The target is a CBS domain protein from Pseudonocardiaceae.

Target sequence: MSPTSTPSAAATTAVREVVDRNLATVEPDATLQDVAEELALDEIGVVVVQHGHEPIGLISERDLVTVLASGGDLETQATDLMTVDLVTAGEDTSVADVGRLMVDARVRHVLVRGPGERDDPDNGPVTGIVSMRDVVRFLLDDLG

Starting binder sequence: PRRLTREEILERILERRGKDYLYQPKFREFIEYYVTNLDASGGNAEKIKIPPELLRALLDFAAQ

The two are predicted to dock like this:
């Protein structure tokens, strides 16, 4: 057995415990109008562009505000403005490691994937999303 | 069913986000302090020292 000193809950808690499973998604032919209405009418701060079950991009409220403030066209396709450098983590990744990933990659959201198929275990379906705010809330509780 | 105007979209998003924009830099700073000190302490969260001003700001956010 490998006893350790008092381990942090953040180091031992898997991100599946804090993930938000209410994933807002749109199809690749969606417009920014479609994305904006999804964001504005729901409590979700980010929309995932999915082709089938495969995430191909991400559009945050911050991205949308930036486009709208610059006079951008709401008829623009979501795929023209989405971030394609998706940052993902497996369900078993610790909350601390997800936090580290957010800092290192300079992202505010990490997509969480369930287990993949045996020949592609890192490419499982997206099961949810975790935000920097969620990580902060967890870490604050861990201190107290 | 009426589509939302640009102004309505911005208003709803900014209303819901509230003070998030004020706290986002502090979120990153806090996470960085936490994970750095966790590594330095060998995984012992009890030894994680957060700067008092940062902790106060985050507790003010959490109280909302």
């Amino acid at each position: 057995m490998s006893p350790t000193s008092t381990p942090s809950a953040a180091a031992t808690t898997a991100v599946r415990e804090v993930v938000d499973r209410n994933l807002a998604t749109v199809e690749p032919d969606a417009t920014l109008q479609d994305v904006a209405e999804e964001l504005a009418l729901d409590e979700i701060g980010v929309v995932v562009v999915q082709h089938g079950h495969e995430p191909i991009g991400l559009i945050s409220e911050r991205d949308l505000v930036t486009v709208l403030a610059s006079g951008g066209d709401l008829e623009t396709q979501a795929t023209d403005l989405m971030t394609v450098d998706l940052v993902t983590a497996g369900e078993d990744t610790s909350v601390a490691d997800v936090g580290r990933l957010m800092v290192d990659a300079r992202v505010r959201h990490v997509l969480v994937r369930g287990p993949g198929e045996r020949d592609d275990p890192d490419n499982g379906p997206v099961t949810g999303i975790v935000s920097m705010r969620d990580v902060v809330r967890f870490l604050l509780d861990d201190l107290g | 069913p009426r589509r939302l105007t640009r102004e309505e979209i911005l208003e709803r998003i900014l209303e819901r986000r509230g003070k998030d924009y004020l706290y986002q830099p502090k979120f990153r700073e806090f996470i960085e302090y936490y994970v750095t000190n966790l590594d330095a302490s060998g995984g012992n969260a009890e030894k994680i020292k957060i700067p008092p001003e940062l902790l106060r700001a985050l507790l003010d956010f959490a109280a909302q």

All structures and binding outcomes described here are computed predictions, not measurements.

## Round 1: D39E

D39E lengthens the binder's Asp39, a helix 1 residue that forms a salt bridge with target Arg100. The variant seems, in the prediction, to bind more strongly than the starting design, and it becomes the incumbent. Glu39 keeps the bridge, while binder Thr36 and Glu46 gain hydrogen bonds to target Arg100 and Thr6, respectively. The longer acid may let its neighbors settle more favorably.

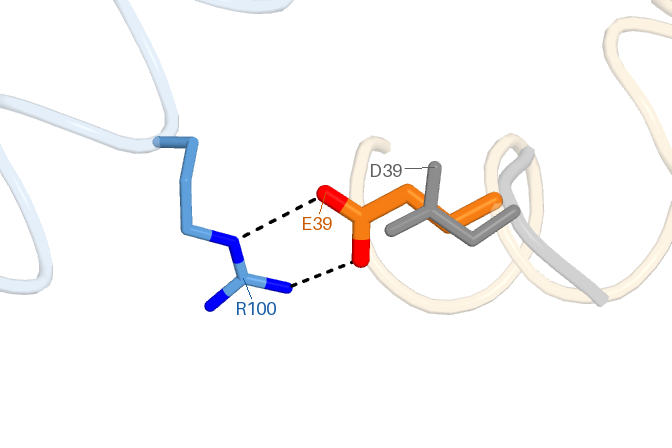
D39E beside target Arg100, with the old side chain in gray, the new one in orange and target residues in blue. The close-ups each come from a single predicted structure, whose polar contacts are dashed; the discussion ignores those that don't recur across predictions.

## Round 2: R6V

R6V replaces an arginine early in helix 1 that rests against target Leu68. The variant's predicted binding greatly underperforms the incumbent's. No reliable pose emerges. Valine may be too short here, and its side chain cannot make the hydrogen bonds to the target backbone that Arg6 makes in the starting design.

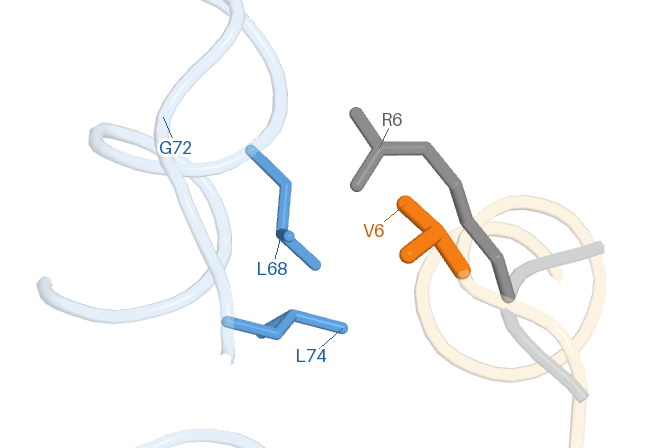
R6V with target Leu68, Gly72 and Leu74.

## Round 3: Y34R and A45G

Y34R replaces a helix 1 tyrosine that contacts target Leu139 and Leu143 and hydrogen-bonds to Asp142. A45G trims a loop alanine that touches target Ser8 and pairs with the backbone of Thr6. Bearing both substitutions, the binder is predicted to bind far less strongly. It cannot be placed with confidence, perhaps because of a charge beside the leucines, a looser loop, or both.

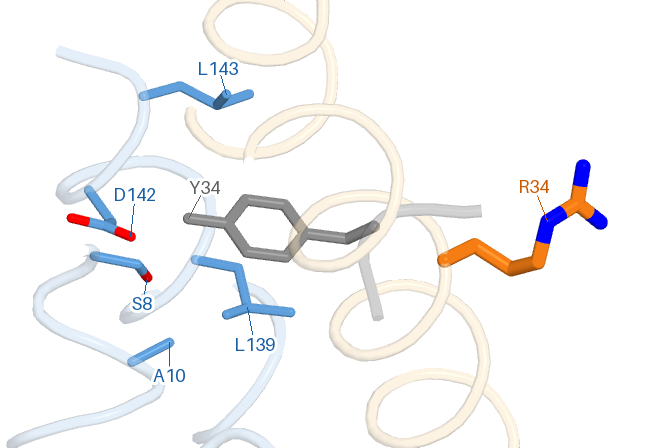
Y34R, overlaid on the incumbent's pose, with target Ser8, Ala10, Leu139, Asp142 and Leu143.

## Round 4: L38F and E39R

In helix 1, L38F enlarges a leucine touching target Ser8, and E39R reverses the charge paired with target Arg100. The variant is expected to lose much of its affinity. Its pose is uncertain. Repulsion between the arginines is a plausible cause, although crowding by the phenylalanine cannot be excluded.

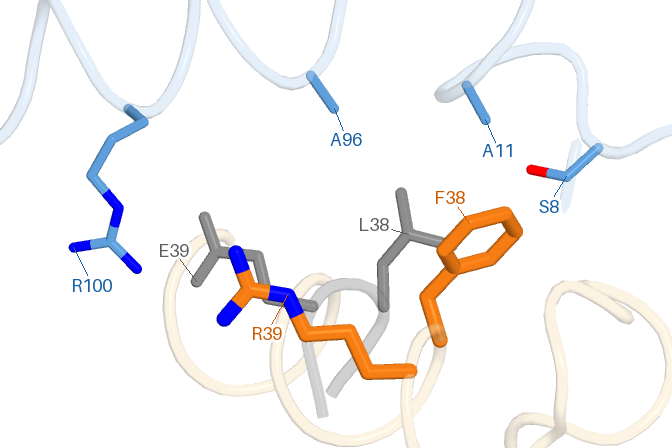
L38F and E39R with target Ser8, Ala11, Ala96 and Arg100.

## Round 5: F30G and L59A

F30G removes a helix 1 ring seated on target Val136, Leu139, Leu140 and Leu143, while L59A shortens a helix 2 leucine that grazes Leu140. If tested, the pair is predicted to come out far behind the incumbent. No dependable complex is obtained. F30G is the likelier cause, since glycine both vacates a hydrophobic patch and tends to destabilize helices, but it is not tried alone.

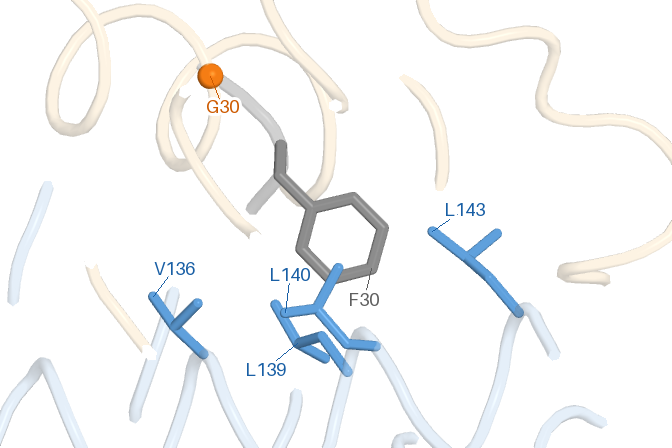
F30G with target Val136, Leu139, Leu140 and Leu143.

## Round 6: R12E and E46K

R12E reverses a helix 1 charge that just reaches target Ala40, and E46K reverses a loop charge hydrogen-bonded to target Thr6. As modelled, the variant seems to bind far less strongly than the incumbent. Glu12 lies against Ala40, Lys46 bonds instead to the backbone of target Asp142, and contacts shift around binder Phe27 and Arg28. Losing the Thr6 bond or adding an acid near target Glu37 and Glu43 could be responsible.

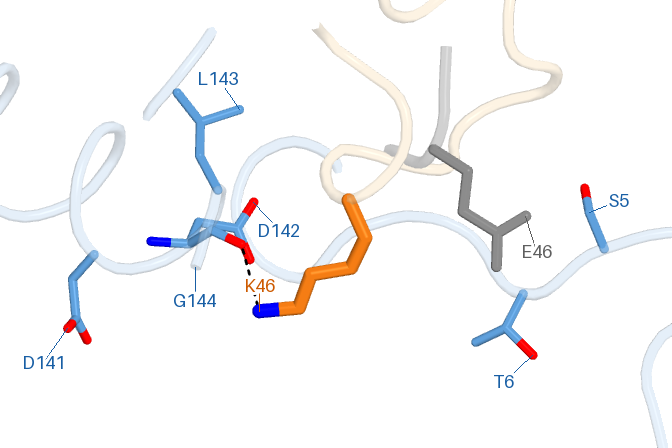
E46K with target Ser5, Thr6 and Asp141 through Gly144.

## Round 7: A62F

A62F enlarges a helix 2 alanine that makes only marginal contact with target Leu140. The variant's computed binding outperforms the incumbent's, and the mutation is carried forward. Phe62 reaches target Arg133, Val136, Arg137 and Leu140. The ring probably covers a surface of hydrophobic side chains and aliphatic arginine stems that alanine leaves open.

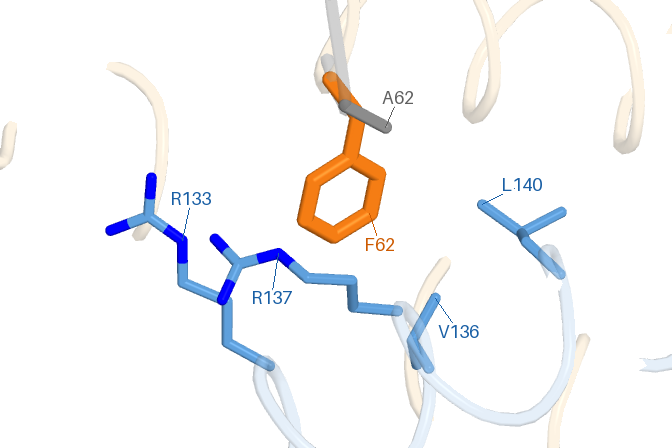
A62F with target Arg133, Val136, Arg137 and Leu140.

## Round 8: R17L and L58F

R17L removes a helix 1 arginine that forms a salt bridge with target Glu61 and hydrogen bonds with the backbone of Asp42 and Glu43. L58F enlarges a helix 2 contact with target Leu140. With these substitutions, the binder is predicted to bind much less strongly. Leu17 meets target Arg62 and Val65, and Phe58 adds target Val136. The new packing apparently fails to replace the arginine's polar bonds, though the ring may also fit poorly.

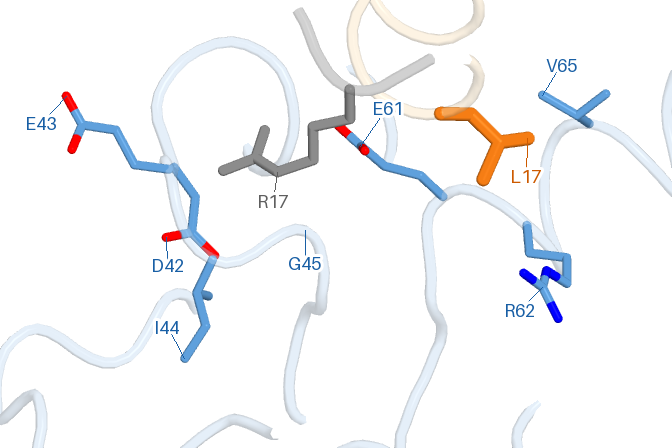
R17L with target Asp42 through Gly45, Glu61, Arg62 and Val65.

## Round 9: T36D and L58Y

T36D puts an acid in place of the helix 1 threonine bonded to target Arg100, and L58Y replaces the leucine against target Leu140. The variant is expected to suffer a large loss of affinity. Its placement is unresolved. Aspartate should complement arginine, so suspicion falls on the bulkier, more polar tyrosine.

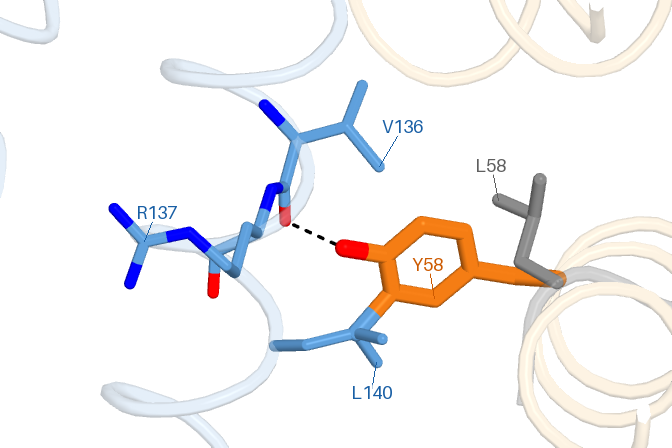
L58Y with target Val136, Arg137 and Leu140.

## Round 10: T36D and L59R

T36D again replaces the threonine bonded to target Arg100, now with L59R at the leucine that brushes target Leu140. If tested, this pair is predicted to finish ahead of the incumbent, and both mutations are kept. Asp36 forms a salt bridge with Arg100, Arg59 lies along Leu140, and binder Arg16 gains a bridge to target Glu61. Either mutation may supply the gain, but the tolerance of Asp36 further implicates L58Y in round 9.

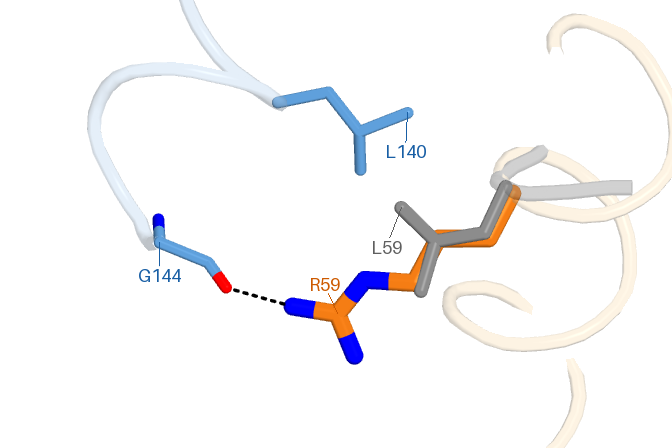
L59R with target Leu140 and Gly144.

## Round 11: L4G

L4G strips the side chain from a loop leucine that touches target Glu37 and makes backbone hydrogen bonds to Gln33 and Glu37. The modelled variant seems to bind about as strongly as the incumbent, which stays. Gly4 retains only the Gln33 bond, suggesting that this position's Glu37 contacts contribute little.

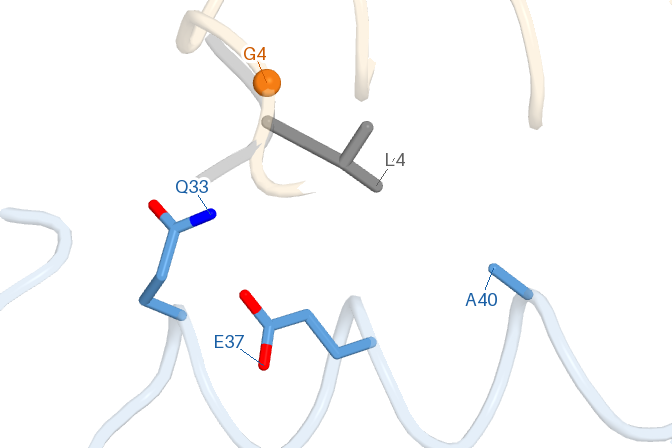
L4G with target Gln33, Glu37 and Ala40.

## Round 12: F30M

F30M substitutes a flexible chain for the ring on target Val136, Leu139, Leu140 and Leu143. Predicted binding parallels that of the incumbent, and the mutation is not adopted. Met30 keeps Val136 and Leu139, while binder Leu58 picks up Val136. Taken with round 5, this suggests that hydrophobic bulk matters more here than aromaticity.

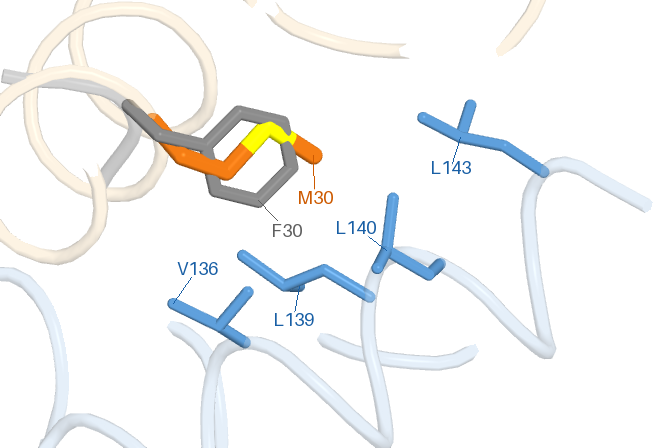
F30M with target Val136, Leu139, Leu140 and Leu143.

## Round 13: I31R

I31R replaces a helix 1 isoleucine nestled among target Gly99, Val103, Met132, Val135 and Val136. Bearing this substitution, the binder is predicted to bind far less strongly. No convincing pose is found, most likely because this nonpolar pocket cannot accommodate a long, charged side chain.

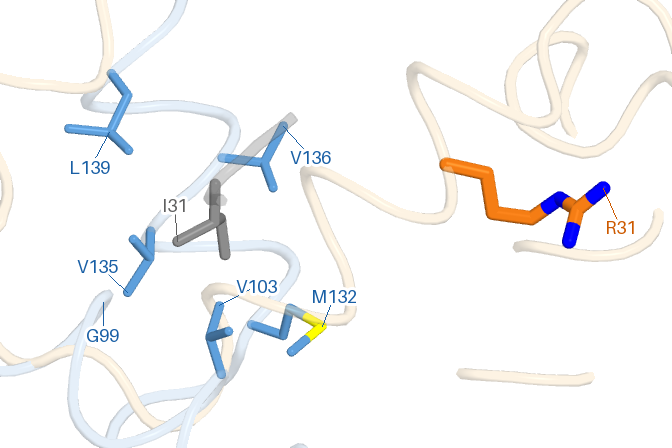
I31R, overlaid on the incumbent's pose, with target Gly99, Val103, Met132, Val135, Val136 and Leu139.

## Round 14: L4F

L4F enlarges the loop leucine that contacts target Gln33 and Glu37. The variant is expected to keep roughly the affinity of the incumbent, which remains in place. Phe4 preserves both backbone hydrogen bonds and adds contact with target Ala40. As glycine fares similarly, side-chain size appears unimportant here.

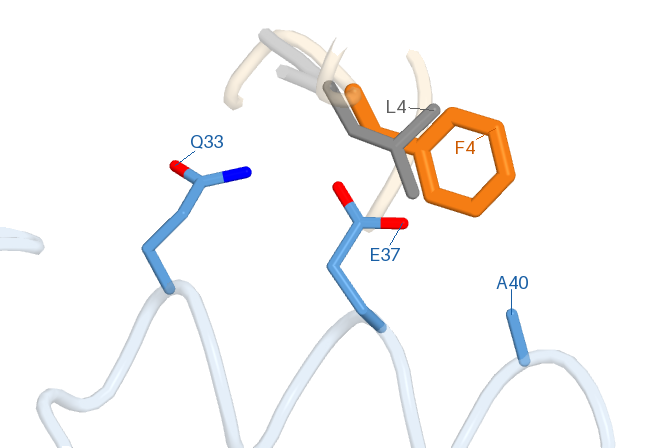
L4F with target Gln33, Glu37 and Ala40.

## Round 15: I13L and Y21F

In helix 1, I13L reshapes a contact with target Glu61, Leu64 and Val65. Y21F removes the hydroxyl from a tyrosine that lies on target Glu61 and Arg62 and bonds to the latter's backbone. If tested, the pair is predicted to come out about level with the incumbent, and it is not adopted. Leu13 keeps Leu64 and Val65, while Phe21 touches Glu61 and Val65. These conservative changes probably preserve enough packing.

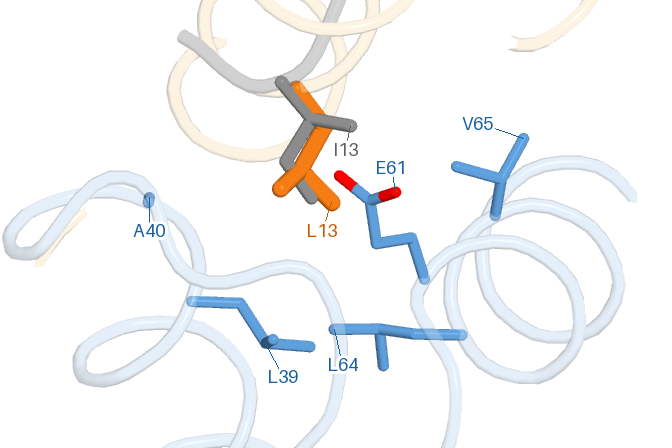
I13L with target Leu39, Ala40, Glu61, Leu64 and Val65.

## Round 16: E39Y and F62Q

E39Y removes an acid paired with target Arg100, and F62Q replaces the ring covering target Arg133, Val136, Arg137 and Leu140. In the prediction, the variant seems to bind far less strongly than the incumbent. Tyr39 leans on Arg100 and hydrogen-bonds to target Asp97, while Gln62 keeps Leu140 and bonds to target Asp141. These bonds presumably cannot offset the combined loss of a salt bridge and nonpolar packing.

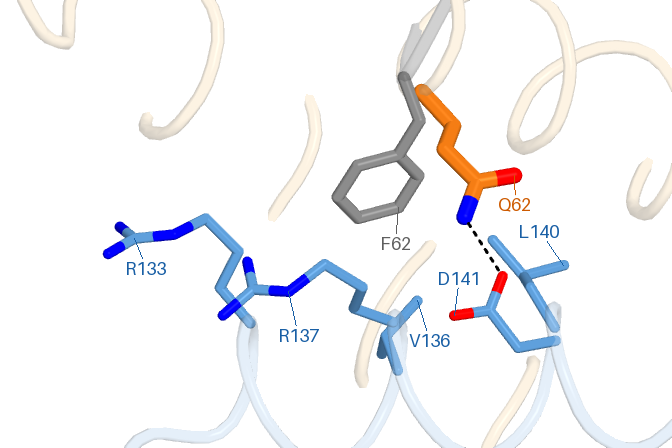
F62Q with target Arg133, Val136, Arg137, Leu140 and Asp141.

## Round 17: D20E and Y21F

D20E lengthens the helix 1 acid paired with target Arg133, and Y21F again alters the tyrosine on target Glu61 and Arg62. The variant's predicted binding outperforms the incumbent's, and both mutations are retained. Glu20 keeps the salt bridge, and Phe21 keeps the packing without the hydrogen bond. Binder Leu14 now touches target Val65, and binder Gln24 bonds to target Arg62. Round 15 hints that D20E drives the gain, but neither mutation is tried alone.

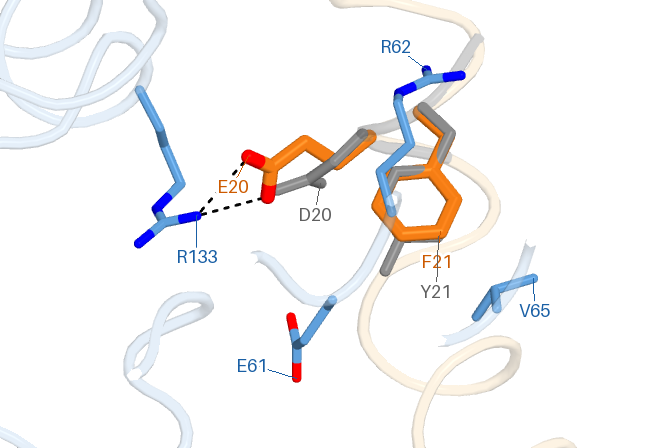
D20E and Y21F with target Glu61, Arg62, Val65 and Arg133.

## Final design and target preferences

The round 17 variant is the best overall. It carries D20E, Y21F, T36D, D39E, L59R and A62F, has a confidently modelled interface, and is predicted to bind far more strongly than the starting design.

Final binder sequence: PRRLTREEILERILERRGKEFLYQPKFREFIEYYVDNLEASGGNAEKIKIPPELLRALRDFFAQ

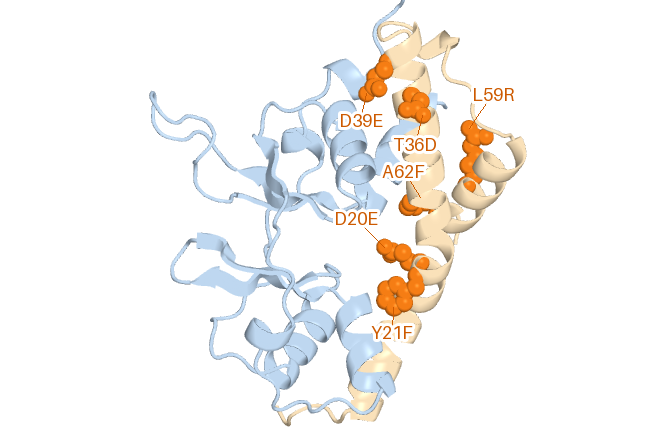
The final complex, with the target in pale blue, the binder in pale orange and side chains that differ from the start as orange spheres.

The predictions favor hydrophobic coverage of the target helix face from Met132 to Leu143. On the binder, this means isoleucine at 31, phenylalanine or methionine at 30, and phenylalanine at 62. Tyr34 and Leu58 also appear worth keeping, although that evidence comes from paired mutations.

Around this core, the predictions favor complementary charges: binder Glu39 and Asp36 facing target Arg100, binder Glu20 facing target Arg133, and binder Arg16 and Arg17 facing target Glu61. Nonpolar residues at binder positions 13 and 21 suit the target surface from Glu61 to Val65, arginine is preferred to valine at binder position 6, and position 4 tolerates both small and large side chains.

The clearest change to avoid is arginine in the pocket occupied by binder Ile31. Paired mutations also argue against glycine at 30, aromatic rings at 58, and giving up either the positive charge at 17 or the negative charge at 39.